A phenylalanine on a helix is the most distinctive residue of this site on the target, a DUF1413 domain-containing protein from Pseudomonadota. The binder was an 87-residue minibinder. Every structure and binding outcome described here was predicted computationally, and none was measured.

Target sequence: AAQMEPCEMAYDIQLTLTGELEAWALSQADPRAAILDVLEAHVTKSATPFERAADILKEKVKALPDGLEFNIQQVIGFETWQALDRETRLGLGRFVRANQDAFGVEFLRKNSSNHAVYQRAVKL

Starting binder sequence: MEDYKSFMVYVKDEKGNLLELKMSWGLVWIEVKIYDNGELLDEPYFDYPKGVNLETEEDYKKVAKLIVERMSKKYGNWEFLRMERLN

Structure prediction before any mutation:
């Protein structure tokens, strides 16, 4: 059989669960999903609020309709926004403005509340 | 969008104060305007919950209760009182 090239988007690992981990896994309706949920929670807990907000923004912008105008708060939502203190919110705003290509956004203007308004970047 | 529903949701905060939450289901997100005696206190935004059809008023009420629960985790325990349709 032909040798497959490694996938750069995924990391595969084989684990053997014993003891209390085995008992826990057997108690789950879907052990693989339960393990992944725990790992994702751990990774998310390790990220700073800034990093989480930036990652969420990048991901959600991809799904926004063309031509929709938005600010950061609208896209990242209540829980993510509330997790940021005032200084961090200001820093995120400056960072997104300075790194528009990385976020897939285009700055349009500041609104009457002095919030930066963006749209999804146009591909040229 | 003009086609989306708006509701007024009434809650009681931990101190017994009545808060009015204008919830508007927009194109992409749900907008909540939180009022205390007519003063706008905050305007958070929420994603539509996955796997929920919004066809009946009861469907909207279920989502409104979820939103109140999520806000309660950050603002203090709020009690959902009732909901009335605005449009």
């Amino acid at each position: 059989a032909a040798q497959m090239e490694p996938c750069e988007m995924a990391y595969d690992i084989q684990l053997t669960l014993t003891g209390e981990l085995e008992a826990w896994a057997l108690s789950q309706a879907d052990p693989r999903a339960a393990i992944l949920d725990v790992l994702e929670a751990h990774v998310t807990k390790s990220a700073t609020p800034f990093e989480r907000a930036a990652d969420i923004l990048k991901e959600k912008v991809k799904a926004l309709p063309d031509g929709l105008e938005f600010n950061i708060q609208q896209v990242i939502g209540f829980e993510t926004w509330q997790a940021l203190d005032r200084e961090t919110r200001l820093g995120l705003g400056r960072f997104v403005r300075a790194n528009q290509d990385a976020f897939g956004v285009e700055f349009l203007r500041k609104n009457s509340s002095n919030h930066a308004v963006y749209q999804r970047a146009v591909k040229l | 969008m003009e086609d989306y529903k708006s509701f007024m949701v009434y809650v009681k905060d931990e101190k017994g104060n009545l808060l009015e939450l204008k919830m508007s289901w927009g194109l992409v997100w749900i907008e909540v305007k939180i009022y205390d005696n007519g003063e706008l206190l905050d305007e958070p935004y929420f994603d539509y919950p996955k796997g929920v059809n919004l066809e009946t008023e009861e469907d909207y009420k279920k989502v409104a209760k979820l939103i109140v629960e999520r806000m309660s985790k950050k603002y203090g325990n709020w009690e959902f009182l009732r909901m009335e349709r605005l449009n």

In the starting model, that phenylalanine, target Phe78, lay against binder Pro44 and Phe46 from the fourth strand and Met71, Lys74 and Tyr75 from the helix. The binder's Val28 and Trp29 covered a patch around target Leu68, and its Asp47 formed a salt bridge with target Lys60. Each design was made from, and compared with, the current lead, initially the starting binder. All mutations were in the binder.

## Design 1: Y45R

Introduced into this binder, Y45R was a major setback for predicted binding, and no reliable complex emerged. On the fourth strand, Tyr45 had rested against target Gln73 and Gln74 and shared a backbone-to-backbone hydrogen bond with target Phe78. Arginine could in principle keep that bond, which points to the lost ring or added charge as the cause.

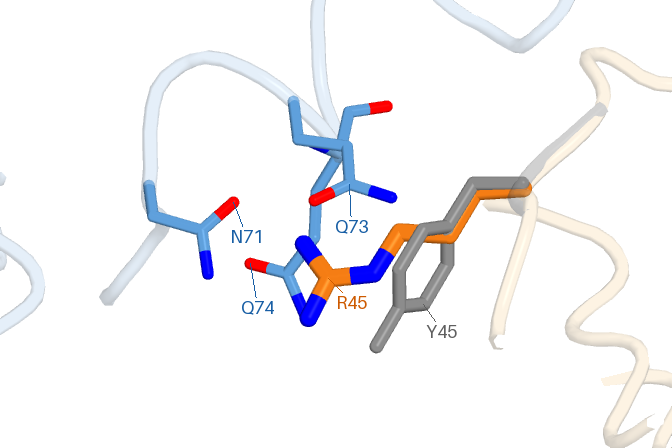
Y45R overlaid on the earlier pose, with the old side chain in gray, the new one in orange and target Asn71, Gln73 and Gln74 in blue. These views use one predicted model apiece and draw its polar contacts as dashes; the text goes by what most predictions agree on, which may be fewer bonds.

## Design 2: L27V and Y75E

In the model, L27V with Y75E appeared to leave binding about the same, and the lead was unchanged. Loop position 27 made no consistent target contact with either side chain. Helix position 75 exchanged packing against target Phe78 for a hydrogen bond to target Gln82, possibly an even trade, although neither mutation was examined alone.

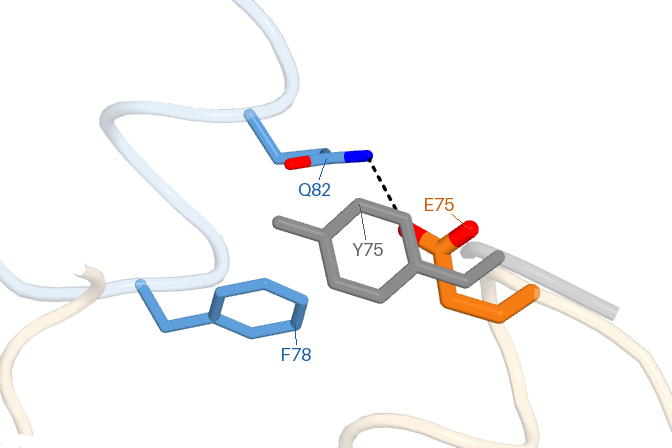
Y75E with target Phe78 and Gln82.

## Design 3: R70K

With R70K, predicted affinity for the target worsened sharply, and the binder could not be placed with confidence. Arg70, on the binder helix, had only grazed target Phe78 and Glu79. Since lysine preserves the positive charge, these marginal contacts did not explain so large a loss.

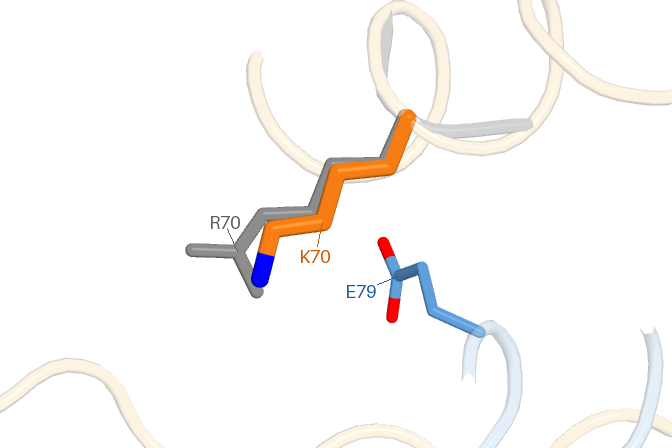
R70K overlaid on the earlier pose, with target Glu79.

## Design 4: E2K

Modeling suggested that, upon E2K, the binder gained affinity, and this design became the current lead. Neither glutamate nor lysine at this N-terminal loop position made steady contact with the target. The charge reversal may have acted on the binder's fold or through longer-range electrostatics.

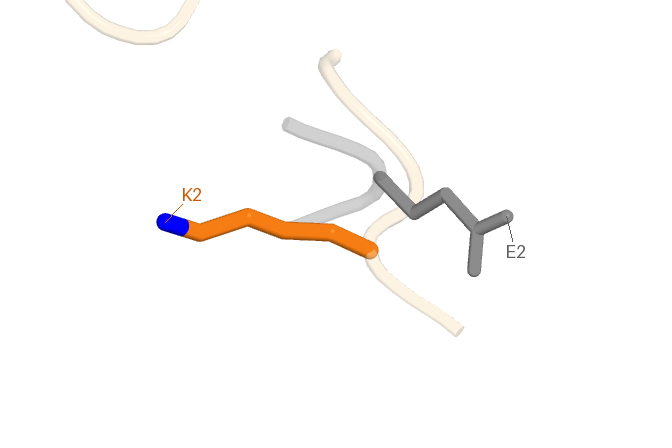
E2K, with no target residue near enough to be drawn.

## Design 5: K65L and W78K

K65L together with W78K was predicted to be strongly unfavorable. Neither helix position 65 nor loop position 78 steadily engaged the target, before or after. Elsewhere, binder Trp29 and Glu43 lost their respective hydrogen bonds to target Gln74 and Gln73, and binder Met71 left target Phe78. These indirect effects suggested a disturbed binder fold, attributable to either mutation or both.

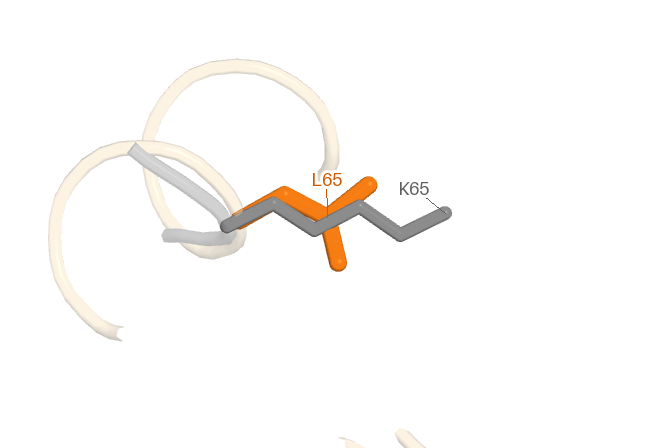
K65L, with no target residue close enough to show.

## Design 6: W29V

W29V seemed to leave modeled affinity far lower, with no dependable binding pose. In the current lead, loop residue Trp29 lay against target Leu64, Leu68, Phe70, Gln74 and Val75 and hydrogen-bonded to the Gln74 backbone. Valine is also hydrophobic but was probably too small to cover this largely nonpolar patch.

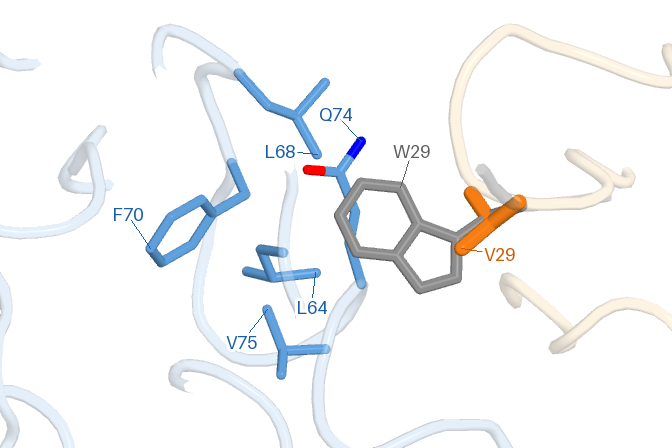
W29V overlaid on the earlier pose, with target Leu64, Leu68, Phe70, Gln74 and Val75.

## Design 7: R70Y

Introducing R70Y was a severe setback for predicted binding and left the binder's placement uncertain. In the current lead, unlike the starting model, Arg70 formed a salt bridge with target Glu79. An uncharged tyrosine cannot supply that pairing, which may account for part of the loss.

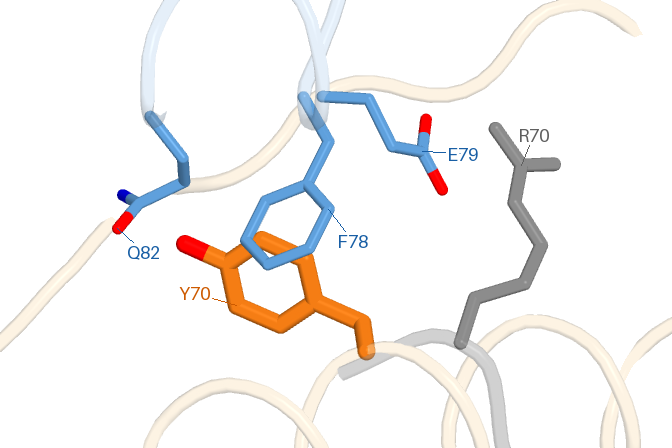
R70Y overlaid on the earlier pose, with target Phe78, Glu79 and Gln82.

## Design 8: V28Y

In the model, V28Y appeared to make the binder much worse at binding. Tyrosine at this loop position touched target Pro65 and Leu68, just as valine had, so the contacts offered no explanation. The larger ring may have been harder to accommodate than a compact aliphatic group.

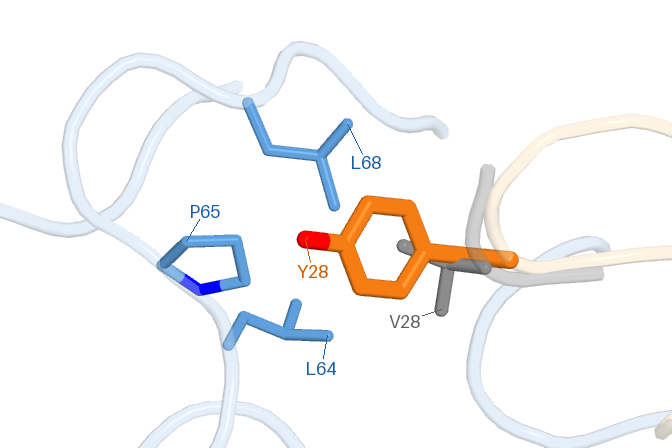
V28Y with target Leu64, Pro65 and Leu68.

## Design 9: D42L and F46Y

With D42L and F46Y, computed affinity worsened greatly, and no trustworthy complex was obtained. On the fourth strand, Asp42 had only brushed target Gln73 and Gln82, whereas Phe46 had packed against target Phe78. An added hydroxyl might suit that nonpolar contact poorly, but its effect could not be separated from that of D42L.

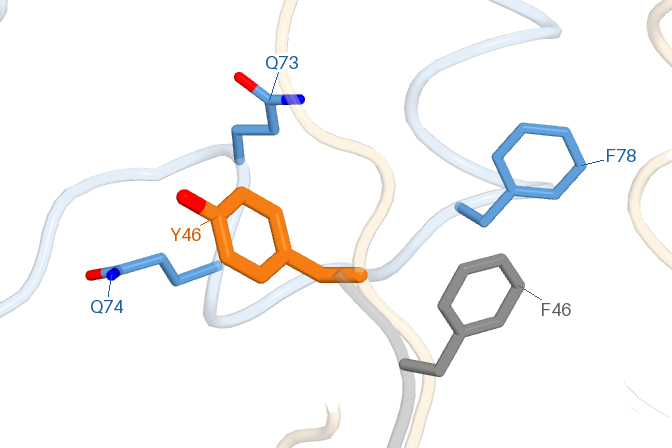
F46Y overlaid on the earlier pose, with target Gln73, Gln74 and Phe78.

## Design 10: F46H

Modeling suggested that, upon F46H, the binder lost much of its affinity. Histidine still met target Phe78, and binder Arg70 gained packing against target Phe78 and Glu79. However, the hydrogen bonds from binder Trp29 to target Gln74 and from binder Glu43 to target Gln73 disappeared. A smaller, more polar ring was probably a poorer partner for the target's phenylalanine.

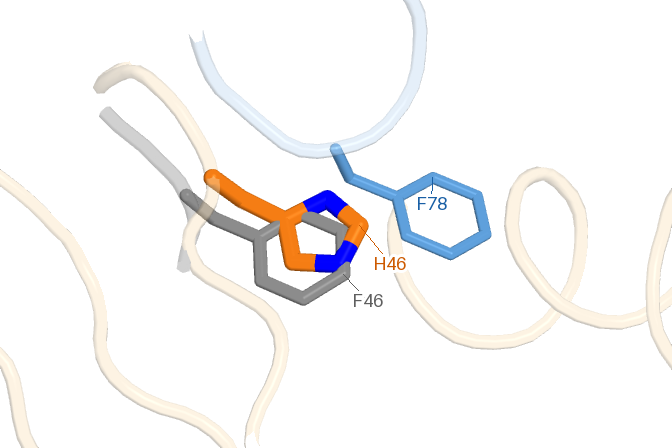
F46H with target Phe78.

## Design 11: P44A

P44A was predicted to be favorable and joined E2K in the current lead. Alanine kept proline's contact with target Phe78, although binder Trp29 lost its hydrogen bond to the target Gln74 backbone. The contacts thus did not account for the gain. Proline restricts the backbone and lacks an amide hydrogen, so alanine may have allowed a more regular fourth strand.

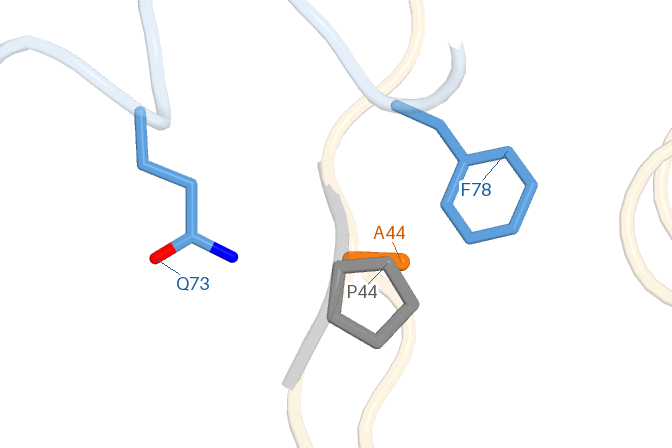
P44A with target Gln73 and Phe78.

## Design 12: E43W and R70M

E43W with R70M seemed to leave predicted affinity lower. Strand position 43 gave up its backbone hydrogen bond to target Gln73 and instead lay against target His115. Met70 only skimmed target Phe78 and Glu79, replacing the salt bridge, and binder Tyr75 lost contact with Phe78. Either missing polar interaction could have contributed.

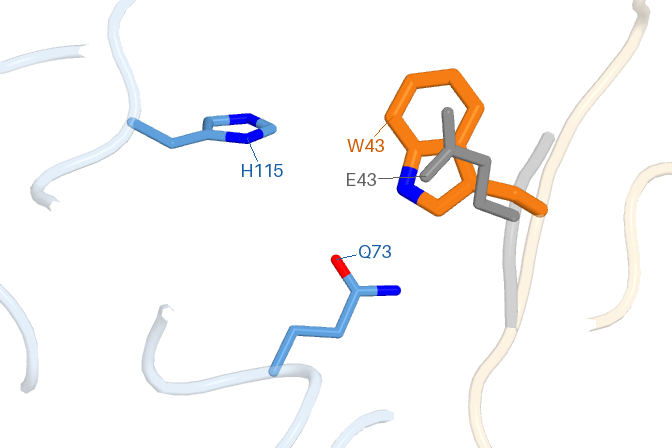
E43W with target Gln73 and His115.

## Design 13: D3Y and Y75W

Introduced together, D3Y and Y75W improved predicted binding, and both were carried into the current lead. Loop position 3 had no persistent target contact in either form. Trp75 retained tyrosine's packing against target Phe78 and also reached target Gln82, which binder Lys74 ceased to touch. The broader indole ring was a plausible source of the gain, but an indirect contribution from D3Y could not be excluded.

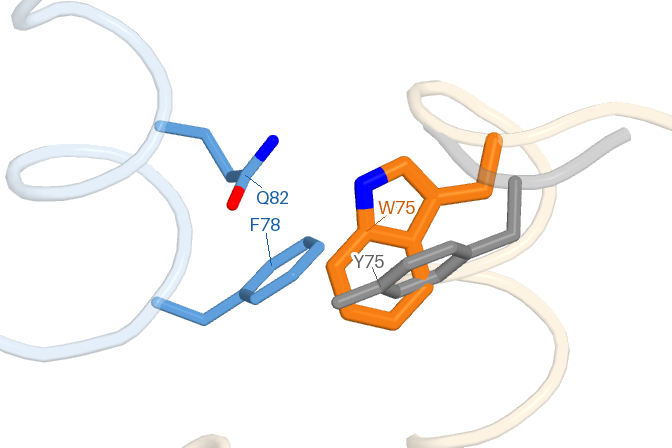
Y75W with target Phe78 and Gln82.

## Design 14: R70W

In the model, R70W appeared to leave the binder far worse at binding. The salt bridge with target Glu79 vanished, and tryptophan made only glancing contact with target Phe78. Binder Lys74 regained target Gln82, but binder Glu43 lost its backbone hydrogen bond to target Gln73. Aromatic bulk was apparently no substitute for arginine beside an acidic residue.

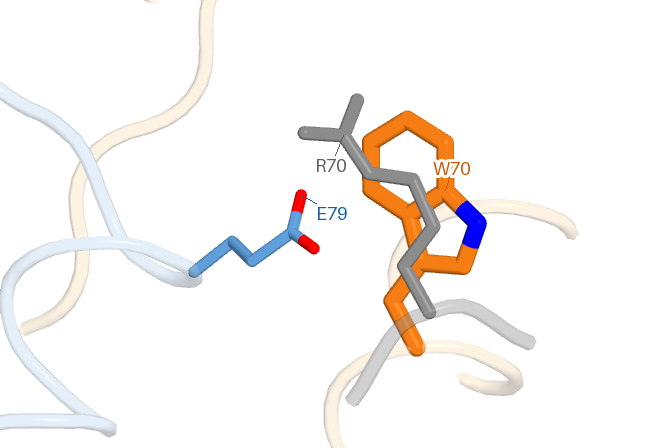
R70W with target Glu79.

## Design 15: W29K

With W29K, expected affinity fell steeply, and no bound arrangement was confidently predicted. Trp29 had covered target Leu68, Phe70 and Gln74 in the current lead. Lysine offers length but is narrow and charged; taken with W29V, the result suggested that this patch needs a broad hydrophobic face.

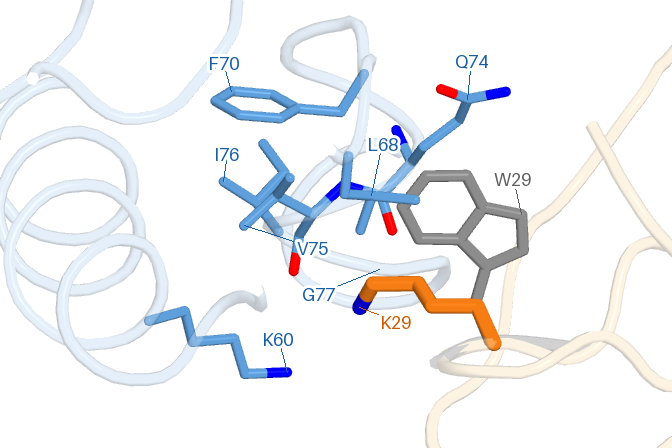
W29K overlaid on the earlier pose, with target residues including Lys60, Leu68, Phe70, Gln74 and Val75.

## Design 16: R70V and K74R

Modeling suggested that the binder lost affinity upon R70V and K74R. Val70 lay against target Phe78 and Glu79 without a salt bridge, while Arg74 kept lysine's contact with Phe78 and added target Gln82. Binder Trp75 lost both Phe78 and Gln82, and binder Glu43 lost its backbone hydrogen bond to target Gln73. The new packing along the helix apparently did not offset these losses, though neither mutation could be singled out.

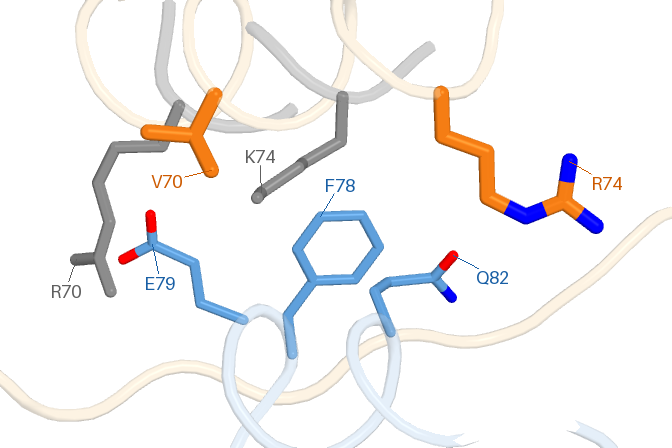
K74R and R70V with target Phe78, Glu79 and Gln82.

## Design 17: F46D

F46D was computed to be highly unfavorable. Unlike phenylalanine, aspartate did not maintain contact with target Phe78, and the backbone hydrogen bond between binder Glu43 and target Gln73 was again lost. As with histidine, added polarity and reduced size seemed ill suited to this aromatic contact.

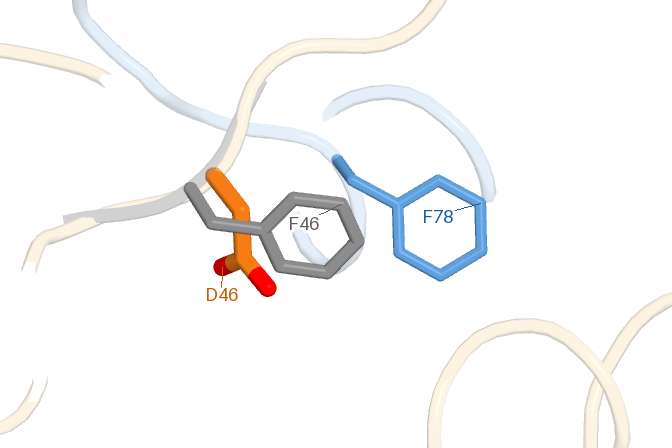
F46D with target Phe78.

## Design 18: A44T

A44T seemed to leave modeled affinity lower, so alanine was retained. Both side chains touched target Phe78, leaving the difference unexplained by contacts. Threonine generally suits strands, so alanine's advantage over both threonine and proline may reflect limited room beside the target ring.

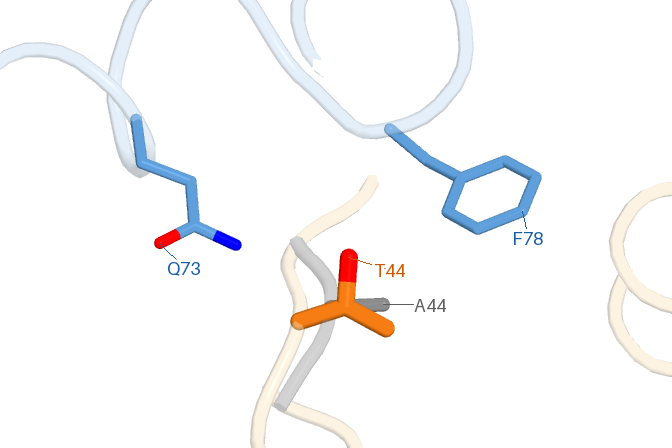
A44T with target Gln73 and Phe78.

## Final design

Design 13, carrying E2K, D3Y, P44A and Y75W, was the best overall. It was predicted to bind far better than the starting binder, and its interface was modeled with confidence.

Final binder sequence: MKYYKSFMVYVKDEKGNLLELKMSWGLVWIEVKIYDNGELLDEAYFDYPKGVNLETEEDYKKVAKLIVERMSKKWGNWEFLRMERLN

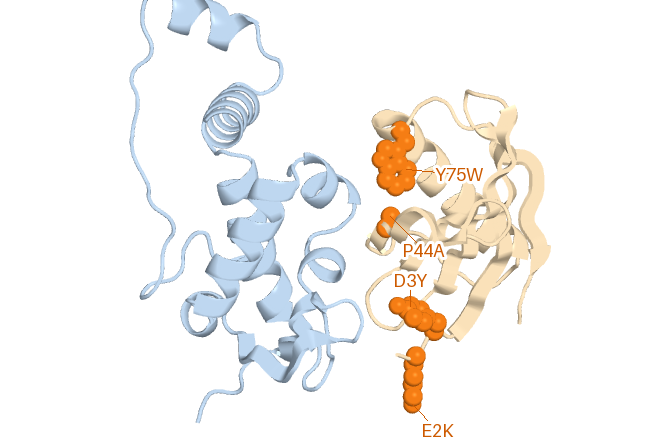
The final complex, with the target in pale blue, the binder in pale orange and the side chains that differ from the start as orange spheres.

## What the predictions favored

The predictions favored enclosing target Phe78 between the binder's fourth strand and its helix. On the strand, this meant a small alanine at position 44 and a nonpolar phenylalanine at 46, with Tyr45 lying against target Gln73 and Gln74. Backbone hydrogen bonds joined binder Glu43 to target Gln73 and binder Tyr45 to target Phe78, and the former was often missing in poorer designs. On the helix, Met71, Lys74 and Trp75 completed the enclosure, although position 75 appeared more tolerant and its tryptophan was assessed only alongside D3Y.

At the hydrophobic patch around target Pro65, Leu68 and Phe70, the models preferred a compact valine at binder position 28 and a broad tryptophan at 29, with binder Leu27 also touching Pro65. Salt bridges linked binder Arg70 to target Glu79 and binder Asp47, which was never varied, to target Lys60. Away from the interface, lysine was preferred to glutamate at binder position 2.

The predictions argued against any of the tested replacements for Arg70, even lysine, and against a small or charged residue at 29, a bulky ring at 28, proline or threonine at 44, arginine at 45 and polar residues at 46. They also disfavored K65L combined with W78K, indicating that binder residues without steady target contacts were not necessarily free to change.